Engineer: The target is an acylphosphatase from Roseibacillus: MIARQTIFEGRVQGVGFRYSCKELAKGYDLTGSVENLPDGTVRLILQGEAHEIDEYLQDLSEESALAHHIKGSLTTPVEVDENRIGFLILK

The starting nanobody is: EVQLVESGGGLVQAGGSLGLSCSASGLTIEPYSMGWYRQAPGKQREFVARIYRRKRTYYADTVKGRFTISRDNAKNTVYLQMNSLKPEDTAVYYCSSSIGGEVSYWGQGTLVTVSS

Here is the predicted structure of the unmutated complex.
């Protein structure tokens, strides 16, 4: 059980990106959240087994409806929240 | 209503092979990861194999190289080919579907018995 934050840069706000991230999450044994940040980026939090997080992120990069909006991303470790349930859009 | 129905279980000798299938109804499996778990008598249910929507796979170390998970989205069915079976593989095998960060649906299970 681990948690990762990915910050996405690009045309990622106002284009259904957060909704697409939530729909994609249905296919994985992961919890987390996605939210728009004030600087125009999107914060994605994924929590689960490393292989589930890795597979989600690879699938996102291959999904043309999402991938063409992304100009850059940075994934870093974050603390596990043991009380996290489901996958939420935070704003 | 969502139902996952496993079939193909039975008695097989050690070193043998057995193919399991899992038919889904009430759920189109294509966008979801699918998996197999097993439970031996007196033990906790354990992970066996997982297949993702893009058909990449992940296996428990105890079955890697012997078991193969696959999916046929057109038939709404998931398979587990089990080769080189050992007595320790004796368990009830469950098909599963993951939605929203946890396993959301389970089949009824199919018994696999591996004899010496």
């Amino acid at each position: 059980m681990i948690a990762r934050q990915t910050i996405f840069e690009g045309r990622v706000q106002g284009v259904g990106f957060r909704y697409s991230c939530k729909e994609l999450a249905k296919g994985y044994d992961l919890t987390g959240s996605v939210e728009n940040l004030p600087d125009g980026t999107v914060r994605l939090i994924l929590q689960g087994e490393a292989h589930e997080i890795d597979e989600y992120l690879q699938d996102l990069s291959e999904e043309s409806a999402l991938a063409h909006h992304i100009k850059g991303s940075l994934t870093t470790p974050v603390e596990v929240d043991e009380n996290r349930i489901g996958f939420l859009i935070l704003k | 209503e969502v139902q996952l129905v496993e079939s193909g279980g039975g008695l097989v000798q050690a070193g043998g092979s057995l193919g399991l299938s899992c038919s889904a109804s009430g759920l189109t499996i294509e966008p979801y990861s699918m998996g197999w778990y097993r439970q031996a008598p007196g033990k906790q249910r354990e992970f066996v194999a997982r297949i993702y929507r893009r058909k990449r796979t992940y296996y428990a170390d105890t079955v890697k190289g012997r078991f193969t998970i696959s999916r046929d989205n057109a038939k709404n069915t998931v398979y587990l080919q089990m080769n080189s079976l050992k007595p320790e593989d004796t368990a009830v095998y469950y098909c599963s579907s993951s939605i929203g960060g946890e396993v959301s649906y389970w089949g009824q299970g199919t018994l696999v018995t591996v004899s010496s």

How does it sit?

Analyst: All structures and binding effects here are computed, not measured. Numbering is sequential along each chain. In the nanobody's CDR2, Arg50, Arg53, Arg54 and Arg56 form salt bridges with an acidic patch: target Glu52, Glu55, Asp59, Glu62 and Glu63. CDR1 and CDR3 meet the target between Lys26 and Leu30.

Engineer: Each step mutates the best design so far. What does p.Ser98Asn + p.Gly101Ile do?

Analyst: It is expected to enhance affinity. Asn98 turns a glancing contact into a hydrogen bond with target Asp29. Ile101 trades glycine's backbone bond to target Leu30 for packing against target Asp29, Leu30 and Thr31. Either may help, although binder Ser33 loses its backbone bond to target Gly27. Both mutations carry forward.

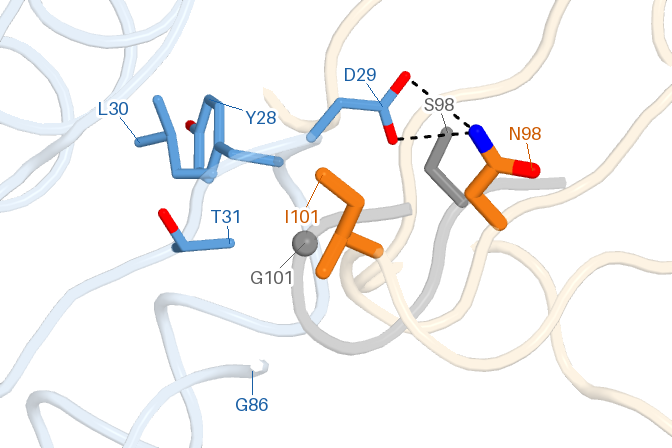
Mutations p.Ser98Asn + p.Gly101Ile, with old side chains gray, new ones orange, and target Asp29, Leu30 and Thr31 blue. The close-ups each come from a single predicted structure, whose polar contacts are dashed; only those that persist from model to model count as bonds in the text.

Engineer: And p.Tyr52Asn + p.Arg56Gln + p.Gly100Asn?

Analyst: That is predicted to diminish binding sharply, leaving no reliable pose. Binder Tyr52 rests against target Tyr28, Glu52 and Glu55, while Arg56 pairs with target Glu55 and Glu62. Amides supply neither ring nor charge, which may explain the loss.

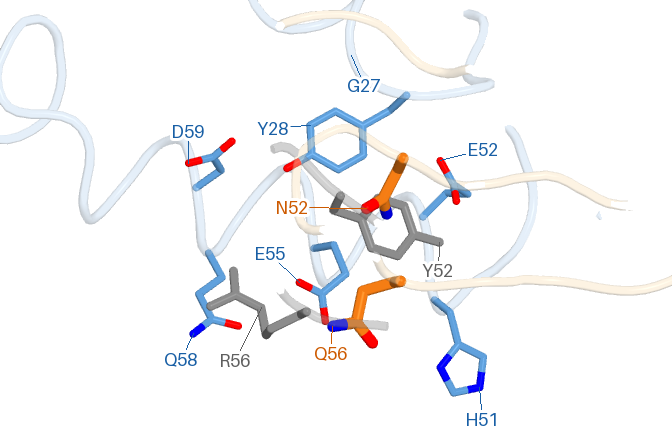
Mutations p.Tyr52Asn + p.Arg56Gln near target Tyr28, Glu52 and Glu55.

Engineer: What about p.Ser33Asn + p.Tyr52Thr + p.Gly100Asn?

Analyst: These are expected to reduce affinity greatly. The pose is uncertain, but threonine probably cannot replace the ring's packing, and Asn100 might disturb glycine's backbone bond to target Lys26.

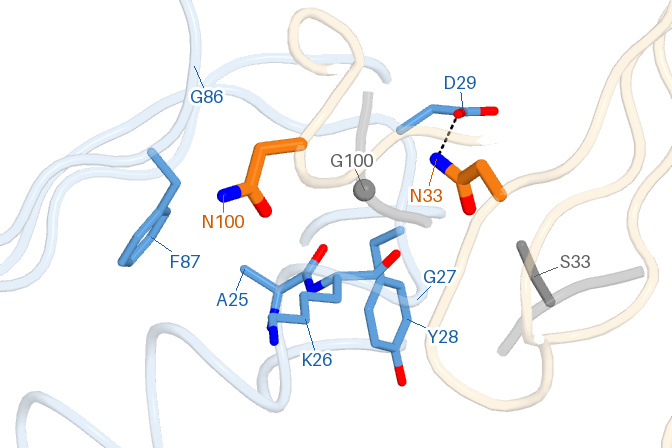
Mutations p.Ser33Asn + p.Gly100Asn near target Lys26 and Gly27.

Engineer: And p.Tyr52Asp + p.Ile101Thr + p.Glu102Gly?

Analyst: Greatly diminished binding is predicted, without a dependable pose. Asp52 would put negative charge beside target glutamates, while the other mutations shrink side chains that lie against target Leu30 and Gly86.

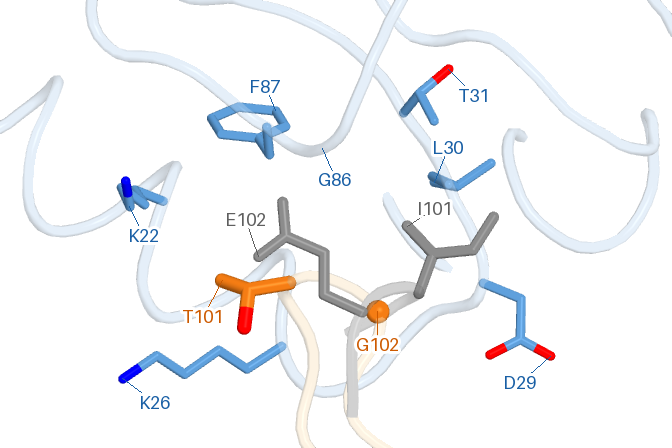
Mutations p.Ile101Thr + p.Glu102Gly, overlaid on the earlier pose, near target Leu30 and Gly86.

Engineer: How does p.Tyr52His + p.Tyr58Arg fare?

Analyst: The pair is expected to reduce affinity steeply. It removes the tyrosines lying against target Glu52 and His51. New contacts are uncertain, but added positive charge apparently cannot compensate.

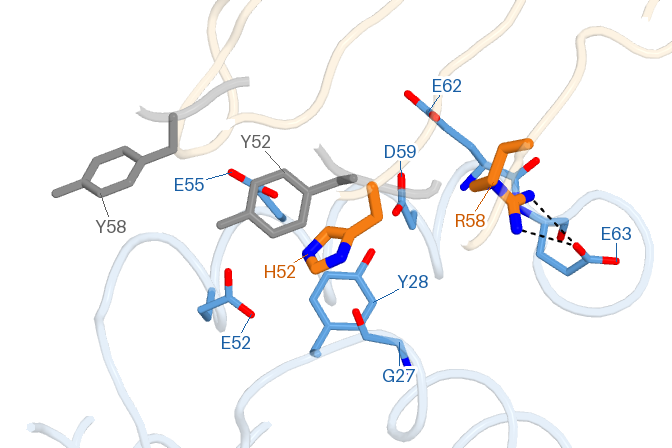
Mutations p.Tyr52His + p.Tyr58Arg with target Tyr28, Glu52 and Glu55.

Engineer: And p.Tyr32His + p.Ser33Arg + p.Tyr58Lys?

Analyst: This is predicted to diminish binding severely, with no clear placement. Arginine may be too bulky where serine grazes target Gly27, and the tyrosines touching target Lys26 and His51 are gone.

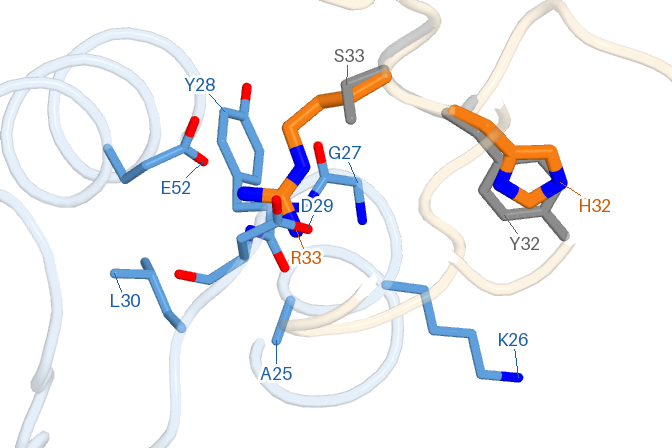
Mutations p.Tyr32His + p.Ser33Arg, overlaid on the earlier pose, near target Lys26 and Gly27.

Engineer: What of p.Tyr32Trp + p.Tyr52Gly + p.Gly100Lys?

Analyst: Reduced affinity is expected, and the nanobody sits differently. Trp32 keeps contact with target Lys26, and Lys100 swaps a backbone bond for packing along target Asp29 to Thr31. Gly52 only brushes target Gly27, so the missing ring plausibly outweighs that packing.

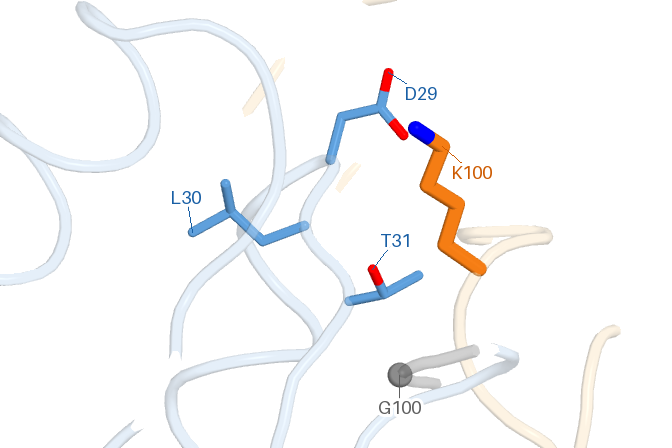
Mutation p.Gly100Lys near target Asp29, Leu30 and Thr31, with the old binder overlaid on the new pose.

Engineer: And p.Arg53Asn + p.Glu102Tyr?

Analyst: They are predicted to diminish binding greatly. No trustworthy pose emerges, but neutral Asn53 cannot retain arginine's salt bridges to target Asp59 and Glu63. Tyr102's share is unclear.

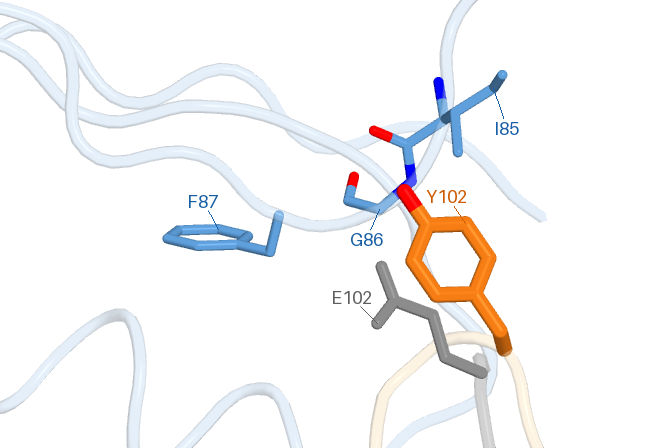
Mutation p.Glu102Tyr near target Ile85, Gly86 and Phe87.

Engineer: How about p.Arg50Phe + p.Asn98Tyr + p.Gly100Asp?

Analyst: A large reduction in affinity is expected, with the pose unresolved. Target Asp29 loses its partners, binder Arg50 and Asn98, and Asp100 might repel it.

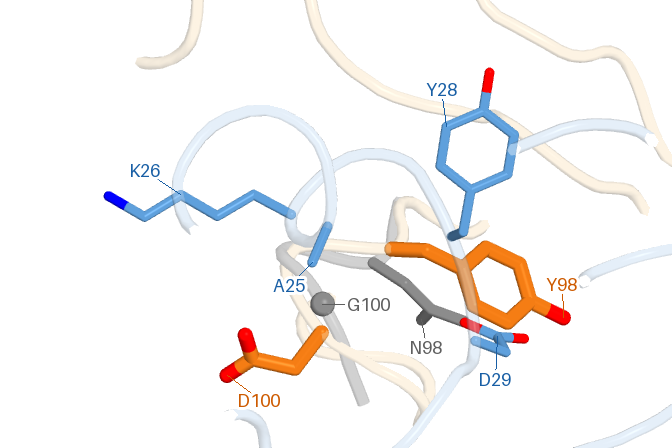
Mutations p.Asn98Tyr + p.Gly100Asp, overlaid on the earlier pose, near target Lys26 and Asp29.

Engineer: And p.Arg53Tyr + p.Tyr58Thr + p.Ile101Lys?

Analyst: This step is predicted to diminish binding sharply. Placement is unreliable, and any of the losses could matter: Arg53's salt bridges, Tyr58's ring against target His51, or Ile101's hydrophobic packing.

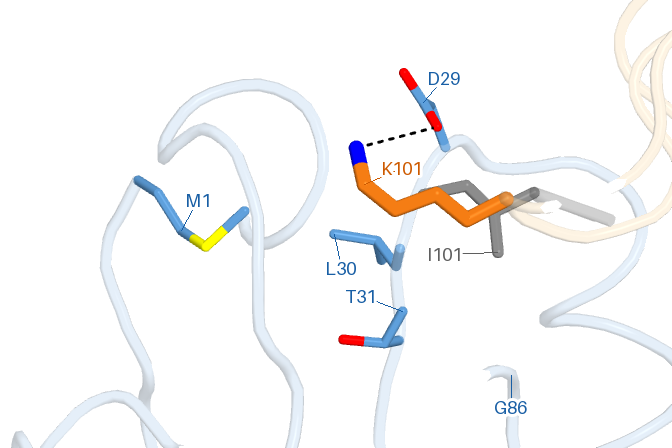
Mutation p.Ile101Lys near target Asp29, Leu30 and Thr31.

Engineer: What does p.Tyr58Arg + p.Asn98Ser + p.Gly100Asn do?

Analyst: It is expected to reduce affinity. Arg58 still meets target His51, and Ser98 still bonds to target Asp29. The cost may lie in position 100 losing its backbone bond to target Lys26, or binder Arg53 releasing target Asp59.

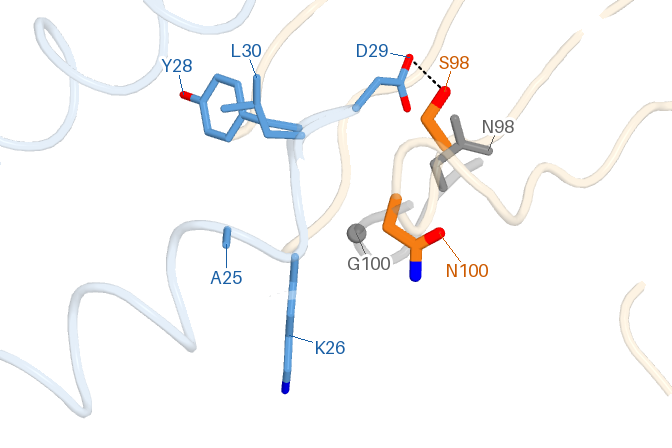
Mutations p.Asn98Ser + p.Gly100Asn near target Lys26, Tyr28 and Asp29.

Engineer: And p.Ser33Asn + p.Thr57Asn + p.Val103Tyr?

Analyst: These are predicted to boost binding greatly. Where serine only grazes the target, Asn33 hydrogen-bonds to the backbone of target Gly27 and lies against target Tyr28. Positions 57 and 103 make no lasting contact before or after, so Asn33 is a plausible contributor, though its effect is not isolated.

Elsewhere, binder Tyr37 now bonds to target Asp29, binder Phe47 meets target His51, and binder Arg50 bonds to target Gly27's backbone. Binder Tyr32 and Ile99 leave target Lys26, and binder Arg53 stops packing against target Asp59 but keeps the salt bridge. All three mutations carry forward.

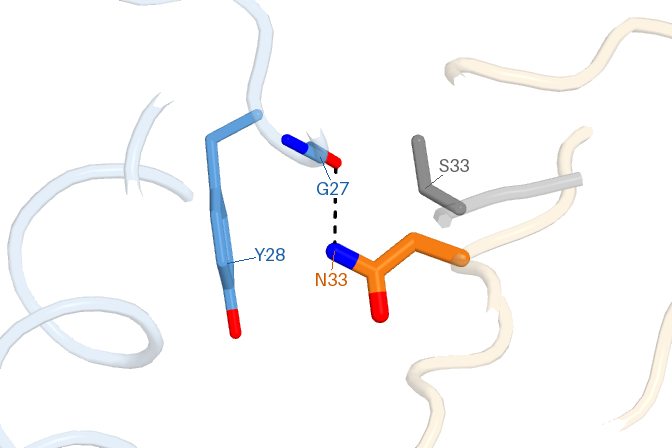
Mutation p.Ser33Asn near target Gly27 and Tyr28.

Engineer: What about p.Tyr52Trp + p.Asn98Ser?

Analyst: Much reduced affinity is expected, with no settled pose. Tryptophan is aromatic but bulkier and lacks a hydroxyl, so it may forfeit tyrosine's hydrogen bonds to target Glu52 and the target His51 backbone. Ser98 may also lose asparagine's packing against target Gly27.

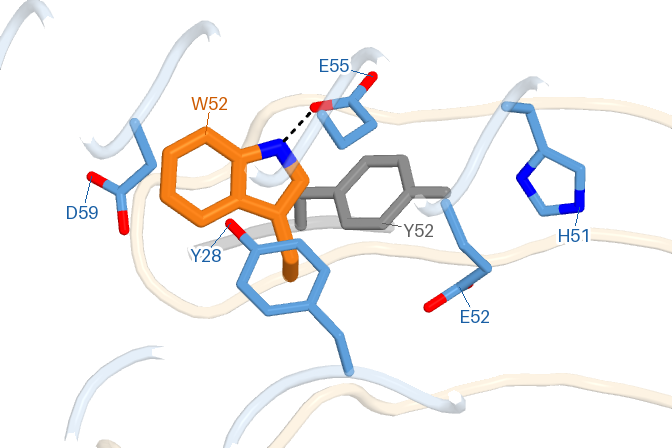
Mutation p.Tyr52Trp near target Tyr28, His51 and Glu52.

Engineer: And p.Asn33Val + p.Arg56Gly + p.Tyr58Asp?

Analyst: That is predicted to diminish binding severely, and the pose is doubtful. Valine lacks Asn33's hydrogen-bonding amide, glycine erases Arg56's salt bridges, and Asp58 probably suits the acidic surface poorly.

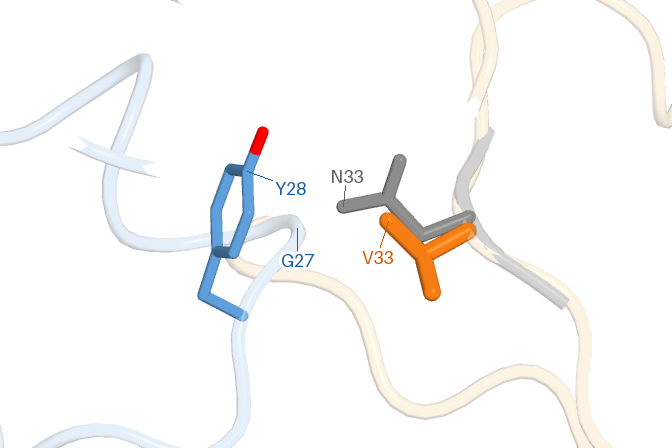
Mutation p.Asn33Val, overlaid on the earlier pose, near target Gly27 and Tyr28.

Engineer: How does p.Asn98Gln + p.Ile101Leu + p.Ser104Asn fare?

Analyst: It is expected to reduce affinity greatly. In the best design so far, Asn98 bonds to target Asp29, which binder Ser104 grazes, and Ile101 now rests against target Lys22 and Lys26. Exact shape may matter, but without a credible new pose, the contacts cannot explain so large a loss from conservative changes.

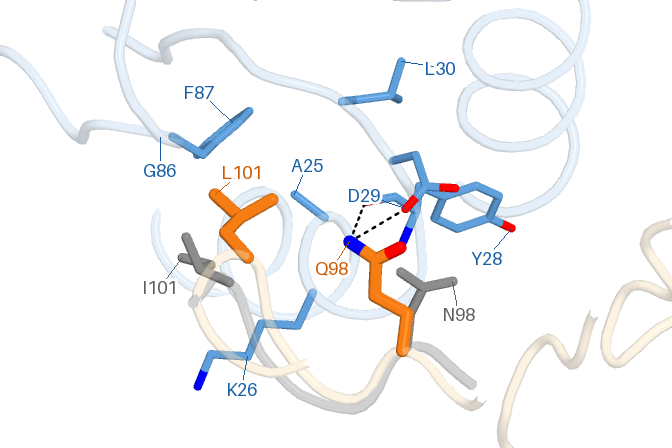
Mutations p.Asn98Gln + p.Ile101Leu near target Lys26 and Asp29.

Engineer: And p.Arg50Lys + p.Arg53Leu?

Analyst: Sharply diminished binding is predicted, with uncertain placement. Leu53 cannot form salt bridges. Lys50 keeps the charge but may not span target Gly27, Asp29 and Glu52 as arginine's broad tip does.

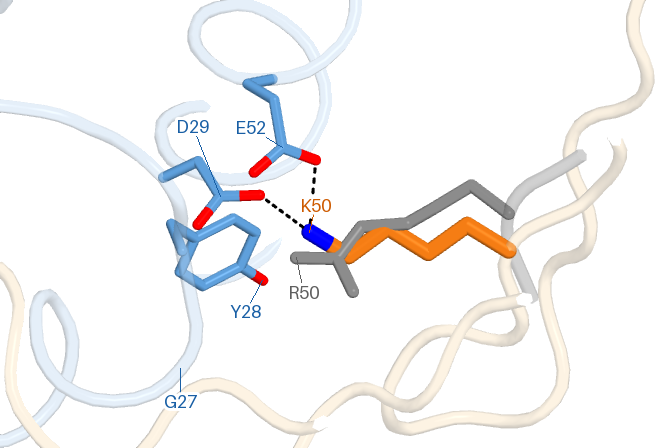
Mutation p.Arg50Lys near target Gly27, Asp29 and Glu52.

Engineer: What of p.Arg50His + p.Arg54Thr?

Analyst: The pair is expected to reduce affinity steeply. His50 hydrogen-bonds to target Glu52, and Thr54 to target Glu55, but both arginines' salt bridges vanish, including Arg54's to target Asp59, Glu62 and Glu63. Binder Asn33 and Phe47 also lose packing. Hydrogen bonds seem a poor substitute for charge pairing here.

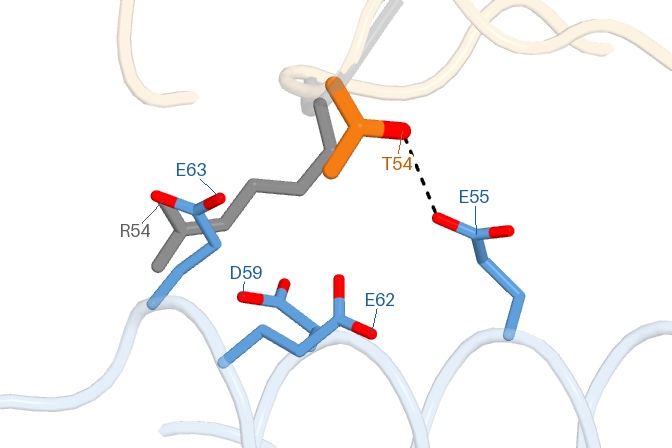
Mutation p.Arg54Thr near target Glu55, Asp59, Glu62 and Glu63.

Engineer: And p.Tyr52Glu + p.Ile101Leu?

Analyst: They are predicted to diminish binding greatly, leaving no convincing pose. A carboxylate replacing the ring probably repels target Glu52 and Glu55. Leucine's effect cannot be separated.

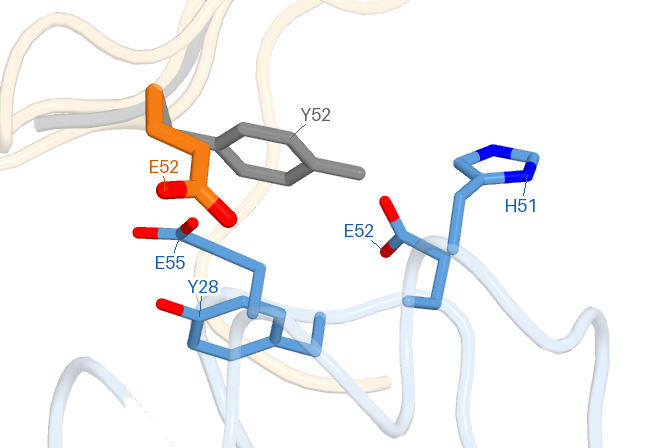
Mutation p.Tyr52Glu, overlaid on the earlier pose, near target Glu52 and Glu55.

Engineer: How about p.Arg50Asn + p.Arg56His?

Analyst: A large reduction in affinity is expected. The new arrangement is unclear, but the likely cost is losing salt bridges to target Asp29, Glu52, Glu55 and Glu62.

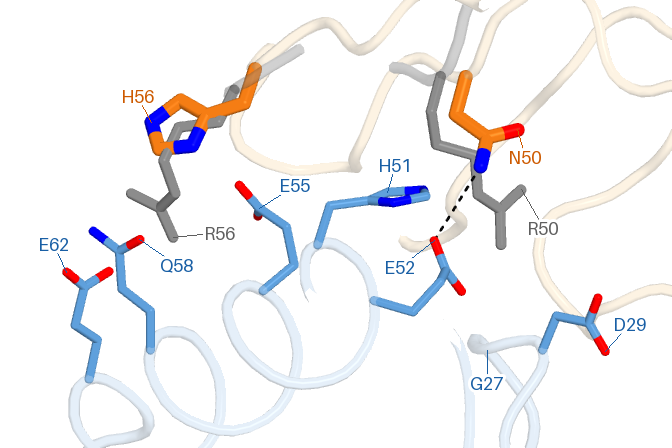
Mutations p.Arg50Asn + p.Arg56His near target Asp29, Glu52, Glu55 and Glu62.

Engineer: Which design is best overall?

Analyst: The one carrying p.Ser33Asn + p.Thr57Asn + p.Ser98Asn + p.Gly101Ile + p.Val103Tyr. Together these are predicted to boost binding greatly over the start, with a confidently modelled interface. Its sequence is: EVQLVESGGGLVQAGGSLGLSCSASGLTIEPYNMGWYRQAPGKQREFVARIYRRKRNYYADTVKGRFTISRDNAKNTVYLQMNSLKPEDTAVYYCSSNIGIEYSYWGQGTLVTVSS

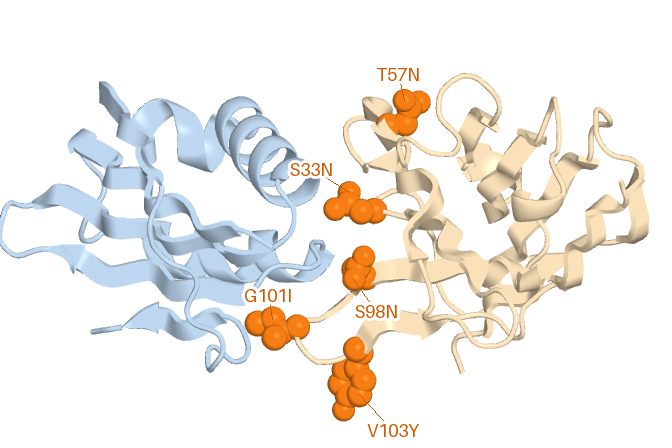
The final complex, with the target pale blue, the binder pale orange and mutated side chains as orange spheres.

Engineer: What does this target want from a binder?

Analyst: The predictions favor arginines at binder positions 50, 53, 54 and 56 facing the acidic patch, with Tyr52 among them supplying a ring and a hydroxyl. Aromatic binder Phe47 and Tyr58 cover target His51. Along target Gly27 to Asp29, they favor hydrogen bonding from binder Asn33, Tyr37 and Asn98, with glycine at 100 and isoleucine at 101 nearby.

They disfavor removing those arginines, replacing Tyr52 even with another aromatic, or adding acidic side chains at the interface. Because the mutations always come in groups, each single-position preference remains an inference.